Biochemist: The target is TFB5 from Heterotrichida, a small subunit of the transcription and DNA repair factor IIH. The binder is a 126-residue nanobody, numbered sequentially rather than by an antibody scheme.

Target: MVKKSEGIFICCDEPIKQYLRYLDQNHKFIIRDLGEGQLFIRQDAIKSVKEWVEEYLDQQTFRKPESANNFTN

Starting nanobody: QVQLVESGGGSVQAGGSLRLSCAASGNISSIKSVGWFRQAPGKEREGVAALNIGRGRTYYADSVKGRFTVSLDNAKNTVYLQMNSLKPEDTALYYCAADVSSPYIIIFSDSDDSYWGQGTQVTVSA

Here is the predicted structure of the unmutated complex.
């Protein structure tokens, strides 16, 4: 049937996407590569993907954006 | 807790324009990403547009690129979807969504970290 019922659309920067593609070799969670920082992933992988991305960024000494008041930094 | 209320839907003829609004209230400062989804009768919900607030990045479905624009009015705590050159296939119930869990990637799910509005109907006549 429709592929959206089987997955979740995500957007991320290209370095993060490449890291996720590396992890996909073993964890098999990417349904489709949509190009331009976009992936379609299994719905049950959402929690893992969030955790993997956070771990990756913590290792990179990367400064996180702070939430601003309302919708902006 | 975040509350989202959509408005601005309606009926237009093909080629017309509408601007949808998504007013946010509650713990607004926790919001990391916002987006628009739609669901046509008998079809699955699909993503239309999304904005990562901290990075200022926008993403669009291929079917709406060049026609739809997502924007944010911080003073009004409102996210907009400007829809131009509307087609009958754009007919759907449009939802806004907010996610509070990740400042790095845009994800919207049914989990506790995402919030959804009730939807506003858009109908485009041939």
């Amino acid at each position: 049937m429709v592929k959206k019922s089987e997955g979740i659309f995500i957007c991320c920067d290209e370095p993060i996407k490449q890291y996720l593609r590396y992890l996909d070799q073993n964890h098999k969670f990417i349904i489709r590569d949509l190009g331009e920082g976009q992936l379609f992933i299994r719905q049950d992988a959402i929690k893992s993907v969030k955790e993997w991305v956070e771990e990756y960024l913590d290792q990179q000494t990367f400064r996180k954006p702070e939430s601003a008041n309302n919708f902006t930094n | 807790q975040v509350q989202l209320v959509e408005s601005g839907g309606g009926s237009v003829q093909a080629g017309g324009s509408l601007r949808l609004s998504c007013a946010a209230s509650g713990n607004i400062s926790s919001i990391k990403s916002v987006g628009w989804f739609r669901q046509a009768p008998g079809k699955e919900r699909e993503g239309v547009a999304a904005l990562n607030i901290g990075r200022g990045r926008t993403y669009y479905a291929d079917s709406v690129k060049g026609r739809f624009t997502v924007s944010l009015d911080n003073a009004k705590n409102t996210v907009y979807l400007q829809m131009n050159s509307l087609k009958p296939e754009d007919t759907a119930l449009y939802y806004c969504a907010a996610d509070v869990s990740s400042p790095y990637i845009i994800i919207f799910s049914d989990s506790d970290d995402s919030y959804w509005g009730q939807g506003t109907q858009v109908t485009v006549s041939a």

Where is the site?

Structural biologist: It spans the target's strand from I8 to C11, the loop at C12 and D13, residues E36 to Q38, and helical residues including I16, I46, K50, V53, E54 and L57. Every structure and outcome here is a computed prediction, untested by experiment.

Biochemist: The first step changes the binder's N to S at position 52, in CDR2. The starting design has no reliable pose, so its contacts are unknown. Is predicted binding better or worse?

Structural biologist: Better, so this becomes the parent, the best design so far. S52 makes no lasting contact, leaving the gain unexplained.

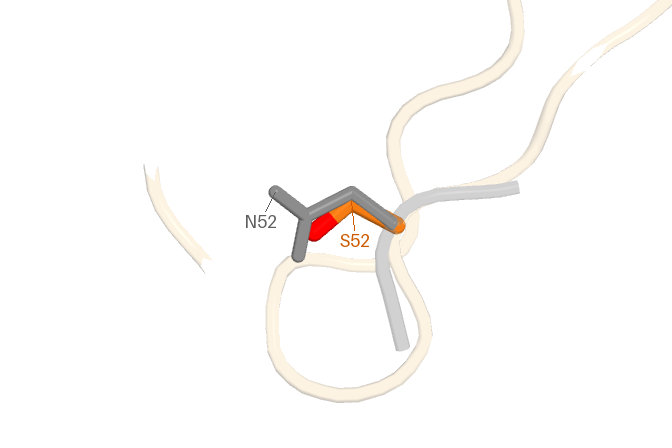
N to S at position 52, with the old side chain gray and the new orange; target residues would be blue, but none is close enough. Throughout, dashed lines are the polar contacts of just the one model drawn; the text follows the consensus of the predictions, so the two can differ.

Biochemist: Next come K to Y at position 32 in CDR1 and S to F at position 102 in CDR3. Neither old residue holds a contact. Is the pair an upgrade?

Structural biologist: Yes, a predicted upgrade, and both stay. Y32 grazes target S67, while F102 lies against target K50, V53 and E54. Binder F37 gains target F9, binder E44 forms a salt bridge with target R32, and binder Y104 meets target E54. Covering the helix with a ring plausibly helps, but this step cannot separate the edits.

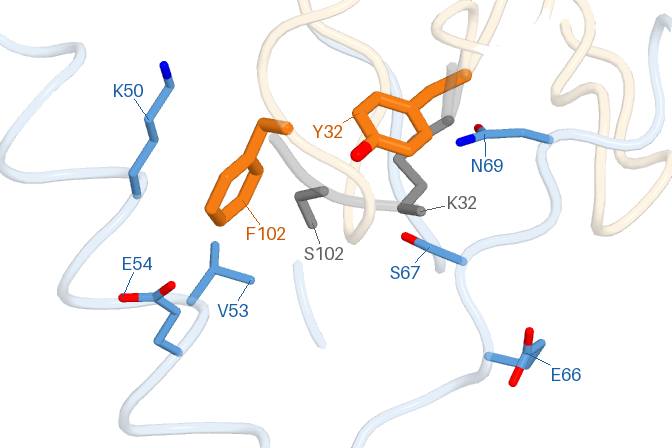
K to Y at position 32 and S to F at position 102, with target K50, V53, E54 and S67.

Biochemist: CDR3's D110 just brushes target S5 and I8. Would D to G at position 110 be worth keeping?

Structural biologist: No, predicted binding declines. Glycine still grazes I8, but the pose shifts: binder Y59 trades packing on target Q38 for a hydrogen bond to D13. The added flexibility may unsettle the loop.

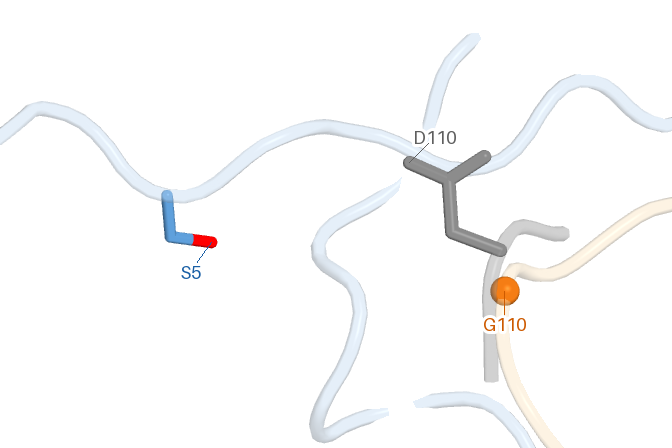
D to G at position 110, with target S5.

Biochemist: I107 in CDR3 rests against target I10 and K50. Does I to W at position 107 compromise binding?

Structural biologist: Yes, severely, in the model, and no reliable pose remains. Tryptophan is probably too bulky for the space between strand and helix.

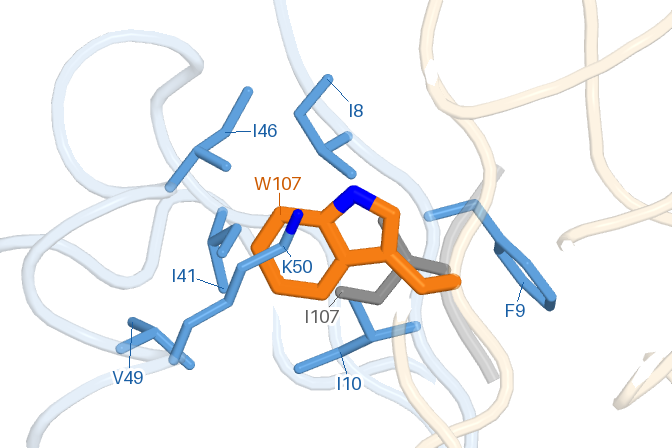
I to W at position 107, with target I10, I46 and K50.

Biochemist: CDR1's I28 lightly touches target F71. Does I to N at position 28 leave binding better or worse?

Structural biologist: Worse, by prediction. Asparagine holds no contact, suggesting that even this slight hydrophobic touch has value.

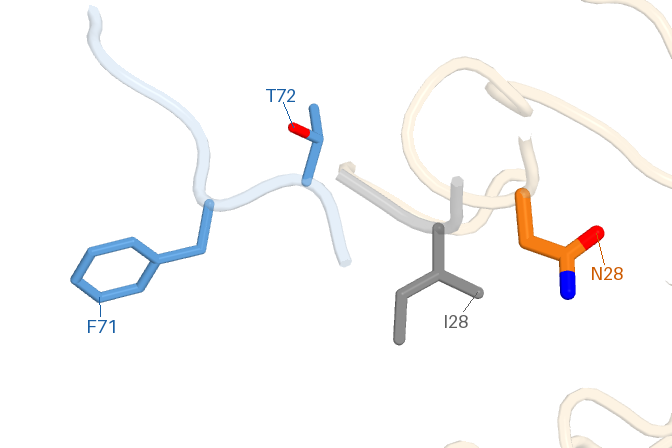
I to N at position 28, with target F71 and T72.

Biochemist: Binder Y32 skims target S67. Is Y to R at position 32 an upgrade?

Structural biologist: No, it's a large predicted downgrade. Arginine finds no steady partner, and binder Y104 leaves target P65. Such small changes hardly explain so big a drop.

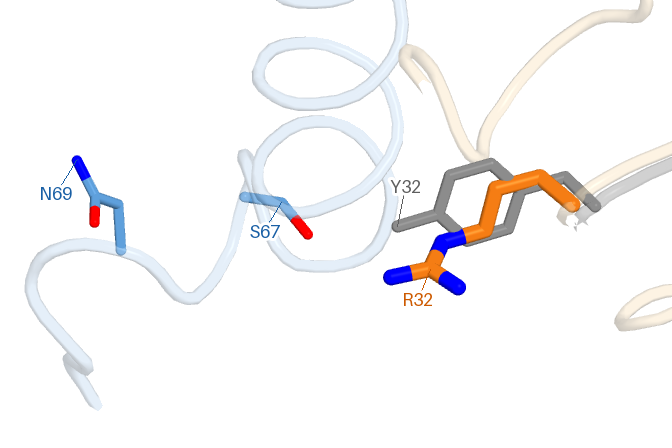
Y to R at position 32, with target S67 and N69.

Biochemist: S114 in CDR3 has no stable target contact. Would S to T at position 114 be worth adopting?

Structural biologist: Yes, modelled binding improves, and this is the new parent. Threonine makes no steady contact either, and binder Y104 loses target P65 here too, so that contact looks dispensable. The interface doesn't explain the gain.

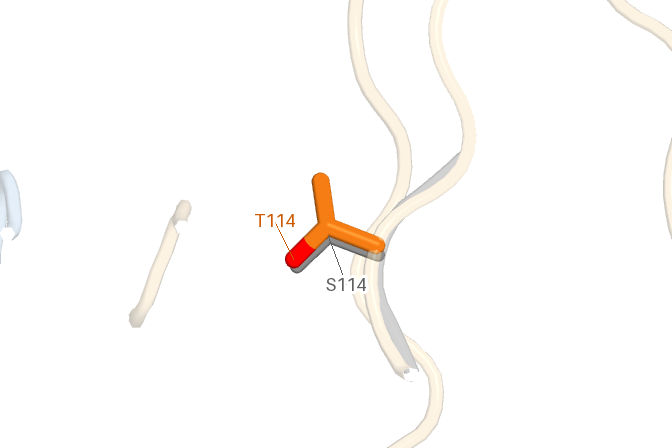
S to T at position 114, with no target residue close enough to show.

Biochemist: Binder Y104 leans on target E54 and L57 and hydrogen-bonds to R63. Does Y to R at position 104 compromise binding?

Structural biologist: No, it roughly matches the parent in the prediction, and tyrosine stays. Arginine keeps both packing contacts and forms a salt bridge with E54, perhaps offsetting the lost hydrogen bond.

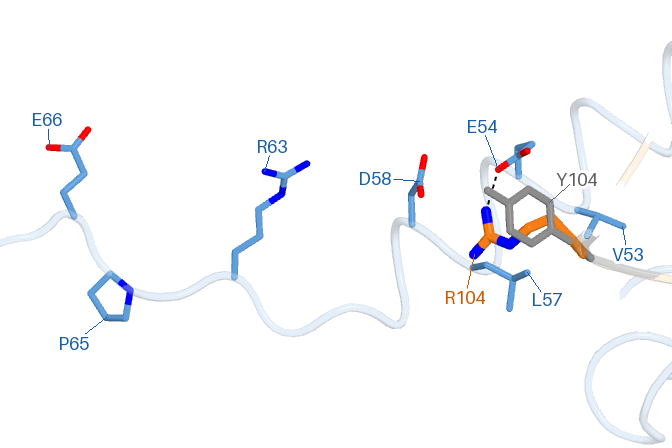
Y to R at position 104, with target E54, L57 and R63.

Biochemist: Binder F102 covers target K50, V53 and E54. Is binding better or worse with F to I at position 102?

Structural biologist: Far worse, as computed. Isoleucine keeps V53 and E54 but loses K50, which binder S101 picks up, and binder Y104 loses E54. A branched chain apparently cannot replace the broad, flat ring.

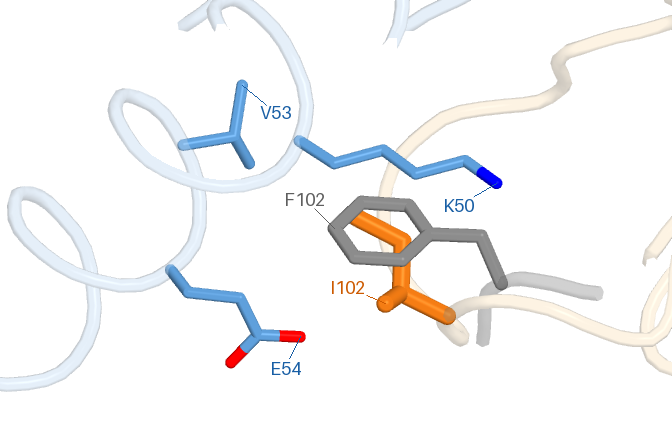
F to I at position 102, with target K50, V53 and E54.

Biochemist: CDR3's F108 forms a backbone-to-backbone hydrogen bond with target F9. Is F to L at position 108 an upgrade?

Structural biologist: No, a steep downgrade is predicted. The hydrogen bond survives, so the contacts offer no reason. The ring might support the loop's own shape.

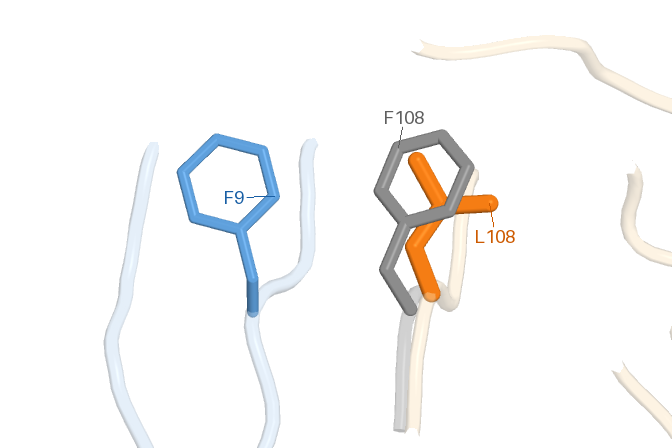
F to L at position 108, with target F9.

Biochemist: I105 in CDR3 nestles among target I10, C12, I16 and V53. Would I to L at position 105 be worth keeping?

Structural biologist: No, expected binding falls sharply. Leucine retains only C12 and V53. It is the same size but branches farther from the backbone, so this pocket seems to select for shape.

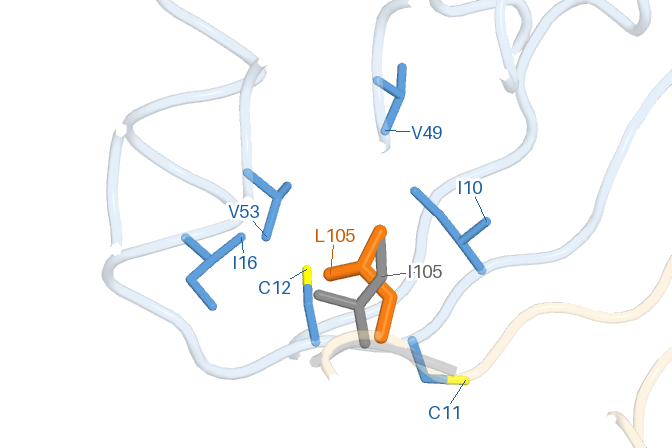
I to L at position 105, with target I10, C12, I16 and V53.

Biochemist: Now I to T at position 31 in CDR1, with Y to Q at position 104. I31 sits against target F71, while Y104 contacts target E54, L57 and R63. Do they compromise binding?

Structural biologist: Yes, heavily, in the prediction. T31 holds no contact, and Q104 lies against target I16 and L57. The pose shifts, costing binder Y59 its hydrogen bond to target C12's backbone and binder F102 its contact with V53. Either edit could be responsible.

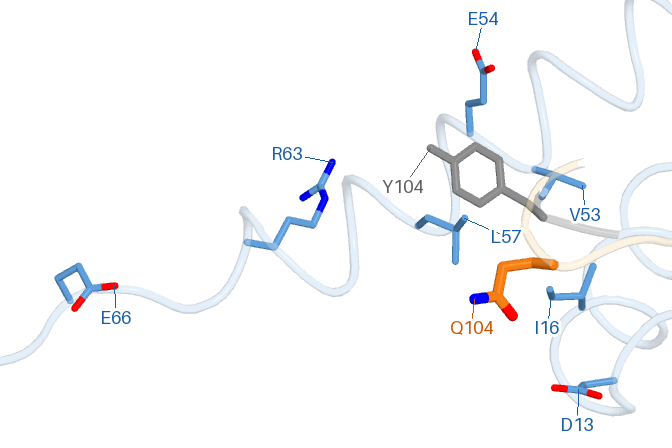
Y to Q at position 104, with target I16, E54, L57 and R63.

Biochemist: CDR2's I53 meets target N70 and F71. Is I to D at position 53 better or worse for binding?

Structural biologist: Predicted to be worse. Aspartate loses both contacts, probably because a charged group prefers water to F71's ring.

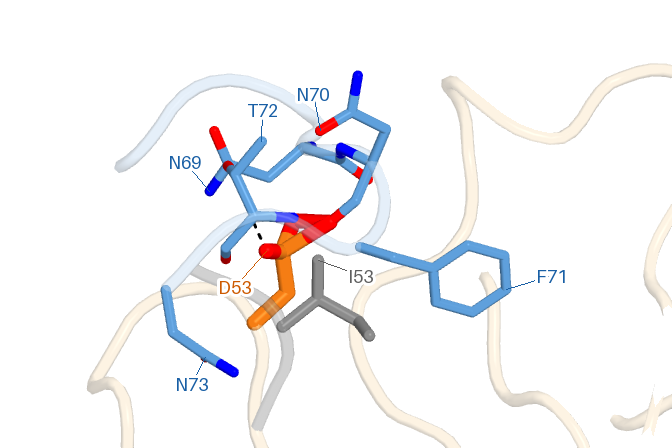
I to D at position 53, with target N70 and F71.

Biochemist: In the current parent, binder Y32 grazes target E66. Is Y to D at position 32 an upgrade?

Structural biologist: No, it's a major computed downgrade. Aspartate holds no contact, and binder Y59 loses target Q38, although binder E44 escapes the like charge of target E6. Both charges fare badly at 32, so the ring may matter more than its faint contacts suggest.

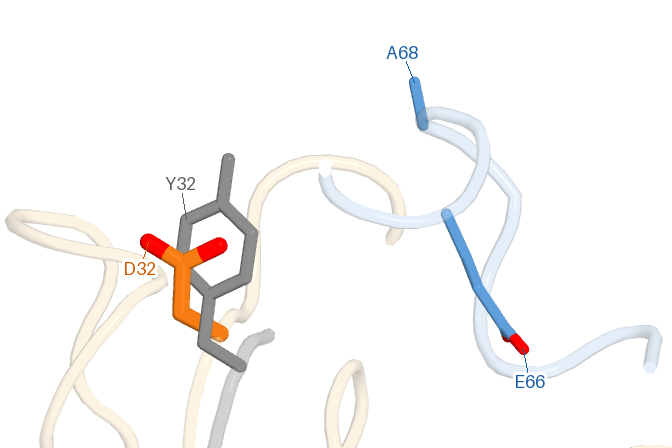
Y to D at position 32, with target E66 and A68.

Biochemist: Binder S52 still has no steady partner. Would S to R at position 52 be worth adopting?

Structural biologist: No, predicted binding drops steeply. Arginine gains no contact, and binder R55 loses its salt bridge with target D13. Since serine also beats asparagine, CDR2 may need a small residue here.

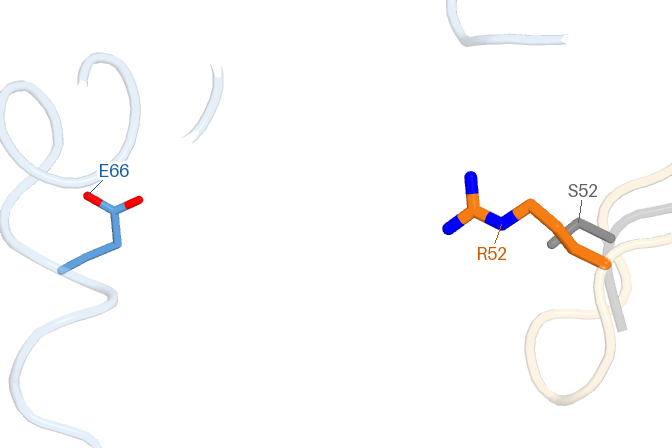
S to R at position 52, with target E66.

Biochemist: Back to binder F102, on target K50, V53 and E54. Does F to L at position 102 compromise binding?

Structural biologist: Yes, greatly, in the model, which no longer settles on a pose. Together with the isoleucine result, this suggests hydrophobicity alone is not enough.

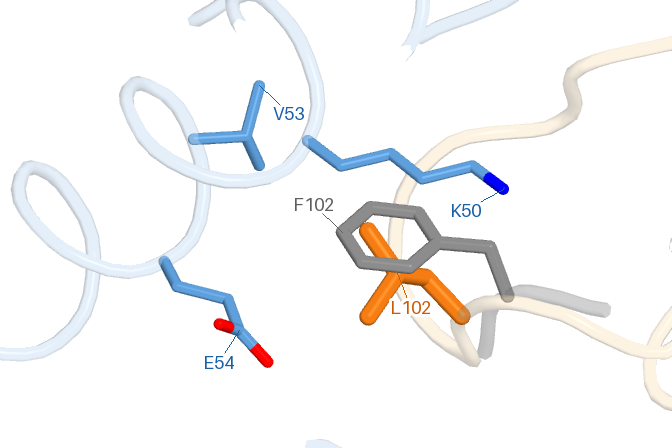
F to L at position 102, with target K50, V53 and E54.

Biochemist: CDR3's S109 rests on target I8. Does S to G at position 109 leave binding better or worse?

Structural biologist: Better, by prediction, and it is kept. Glycine only brushes target I8 and Q43, but binder D110 now lies against target I46 and forms a salt bridge with K50. Glycine's backbone freedom probably lets its neighbor reach the helix.

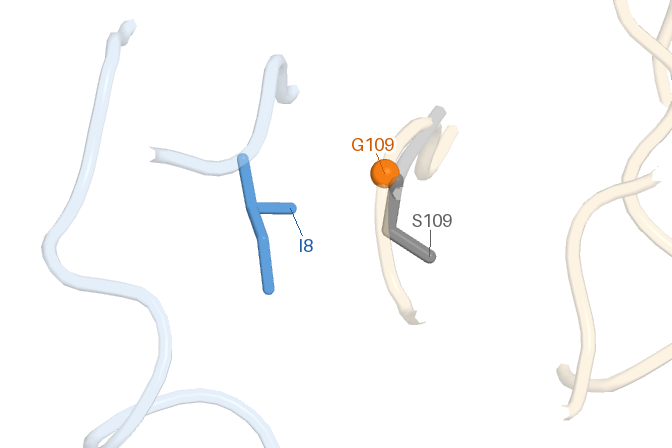
S to G at position 109, with target I8.

Biochemist: Which design is best overall?

Structural biologist: That one, carrying Y32, S52, F102, G109 and T114. It is predicted to bind far better than the start, with a confidently modelled interface.

Final nanobody: QVQLVESGGGSVQAGGSLRLSCAASGNISSIYSVGWFRQAPGKEREGVAALSIGRGRTYYADSVKGRFTVSLDNAKNTVYLQMNSLKPEDTALYYCAADVSFPYIIIFGDSDDTYWGQGTQVTVSA

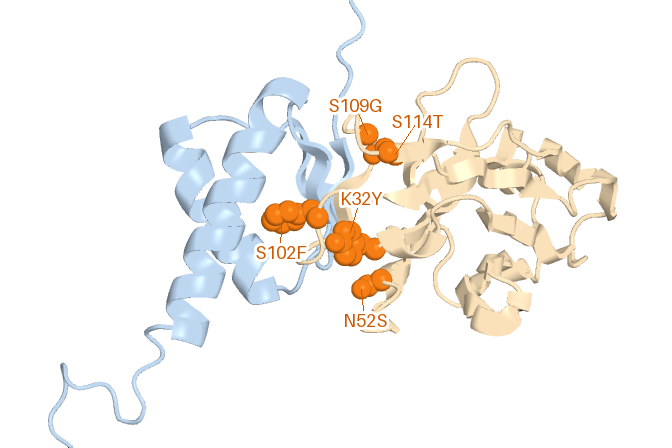
The final complex, with the target pale blue, the binder pale orange and side chains that differ from the start as orange spheres.

Biochemist: So what does this target want from a binder?

Structural biologist: The predictions favor a hydrophobic CDR3 that pairs with the target's strand, binder I106 and F108 making backbone hydrogen bonds to target C11 and F9. They prefer isoleucine at 105 and 107, against target I10, and phenylalanine at 108 and at 102, where it covers the helix. Position 104 accepts tyrosine or arginine, and glycine at 109 suits an aspartate at 110 facing target K50.

Around that core, binder F37 meets target F9, Y59 covers target C11, C12, G37 and Q38, R55 and R57 pair with target D13, and K65 with target E36, though no edit probes those positions directly. The predictions also favor a small residue at 52, threonine at 114 and hydrophobic side chains at 28 and 53. They disfavor charge at 32, extra bulk at 107, glycine at 110, and even conservative-looking swaps at 102, 105 and 108.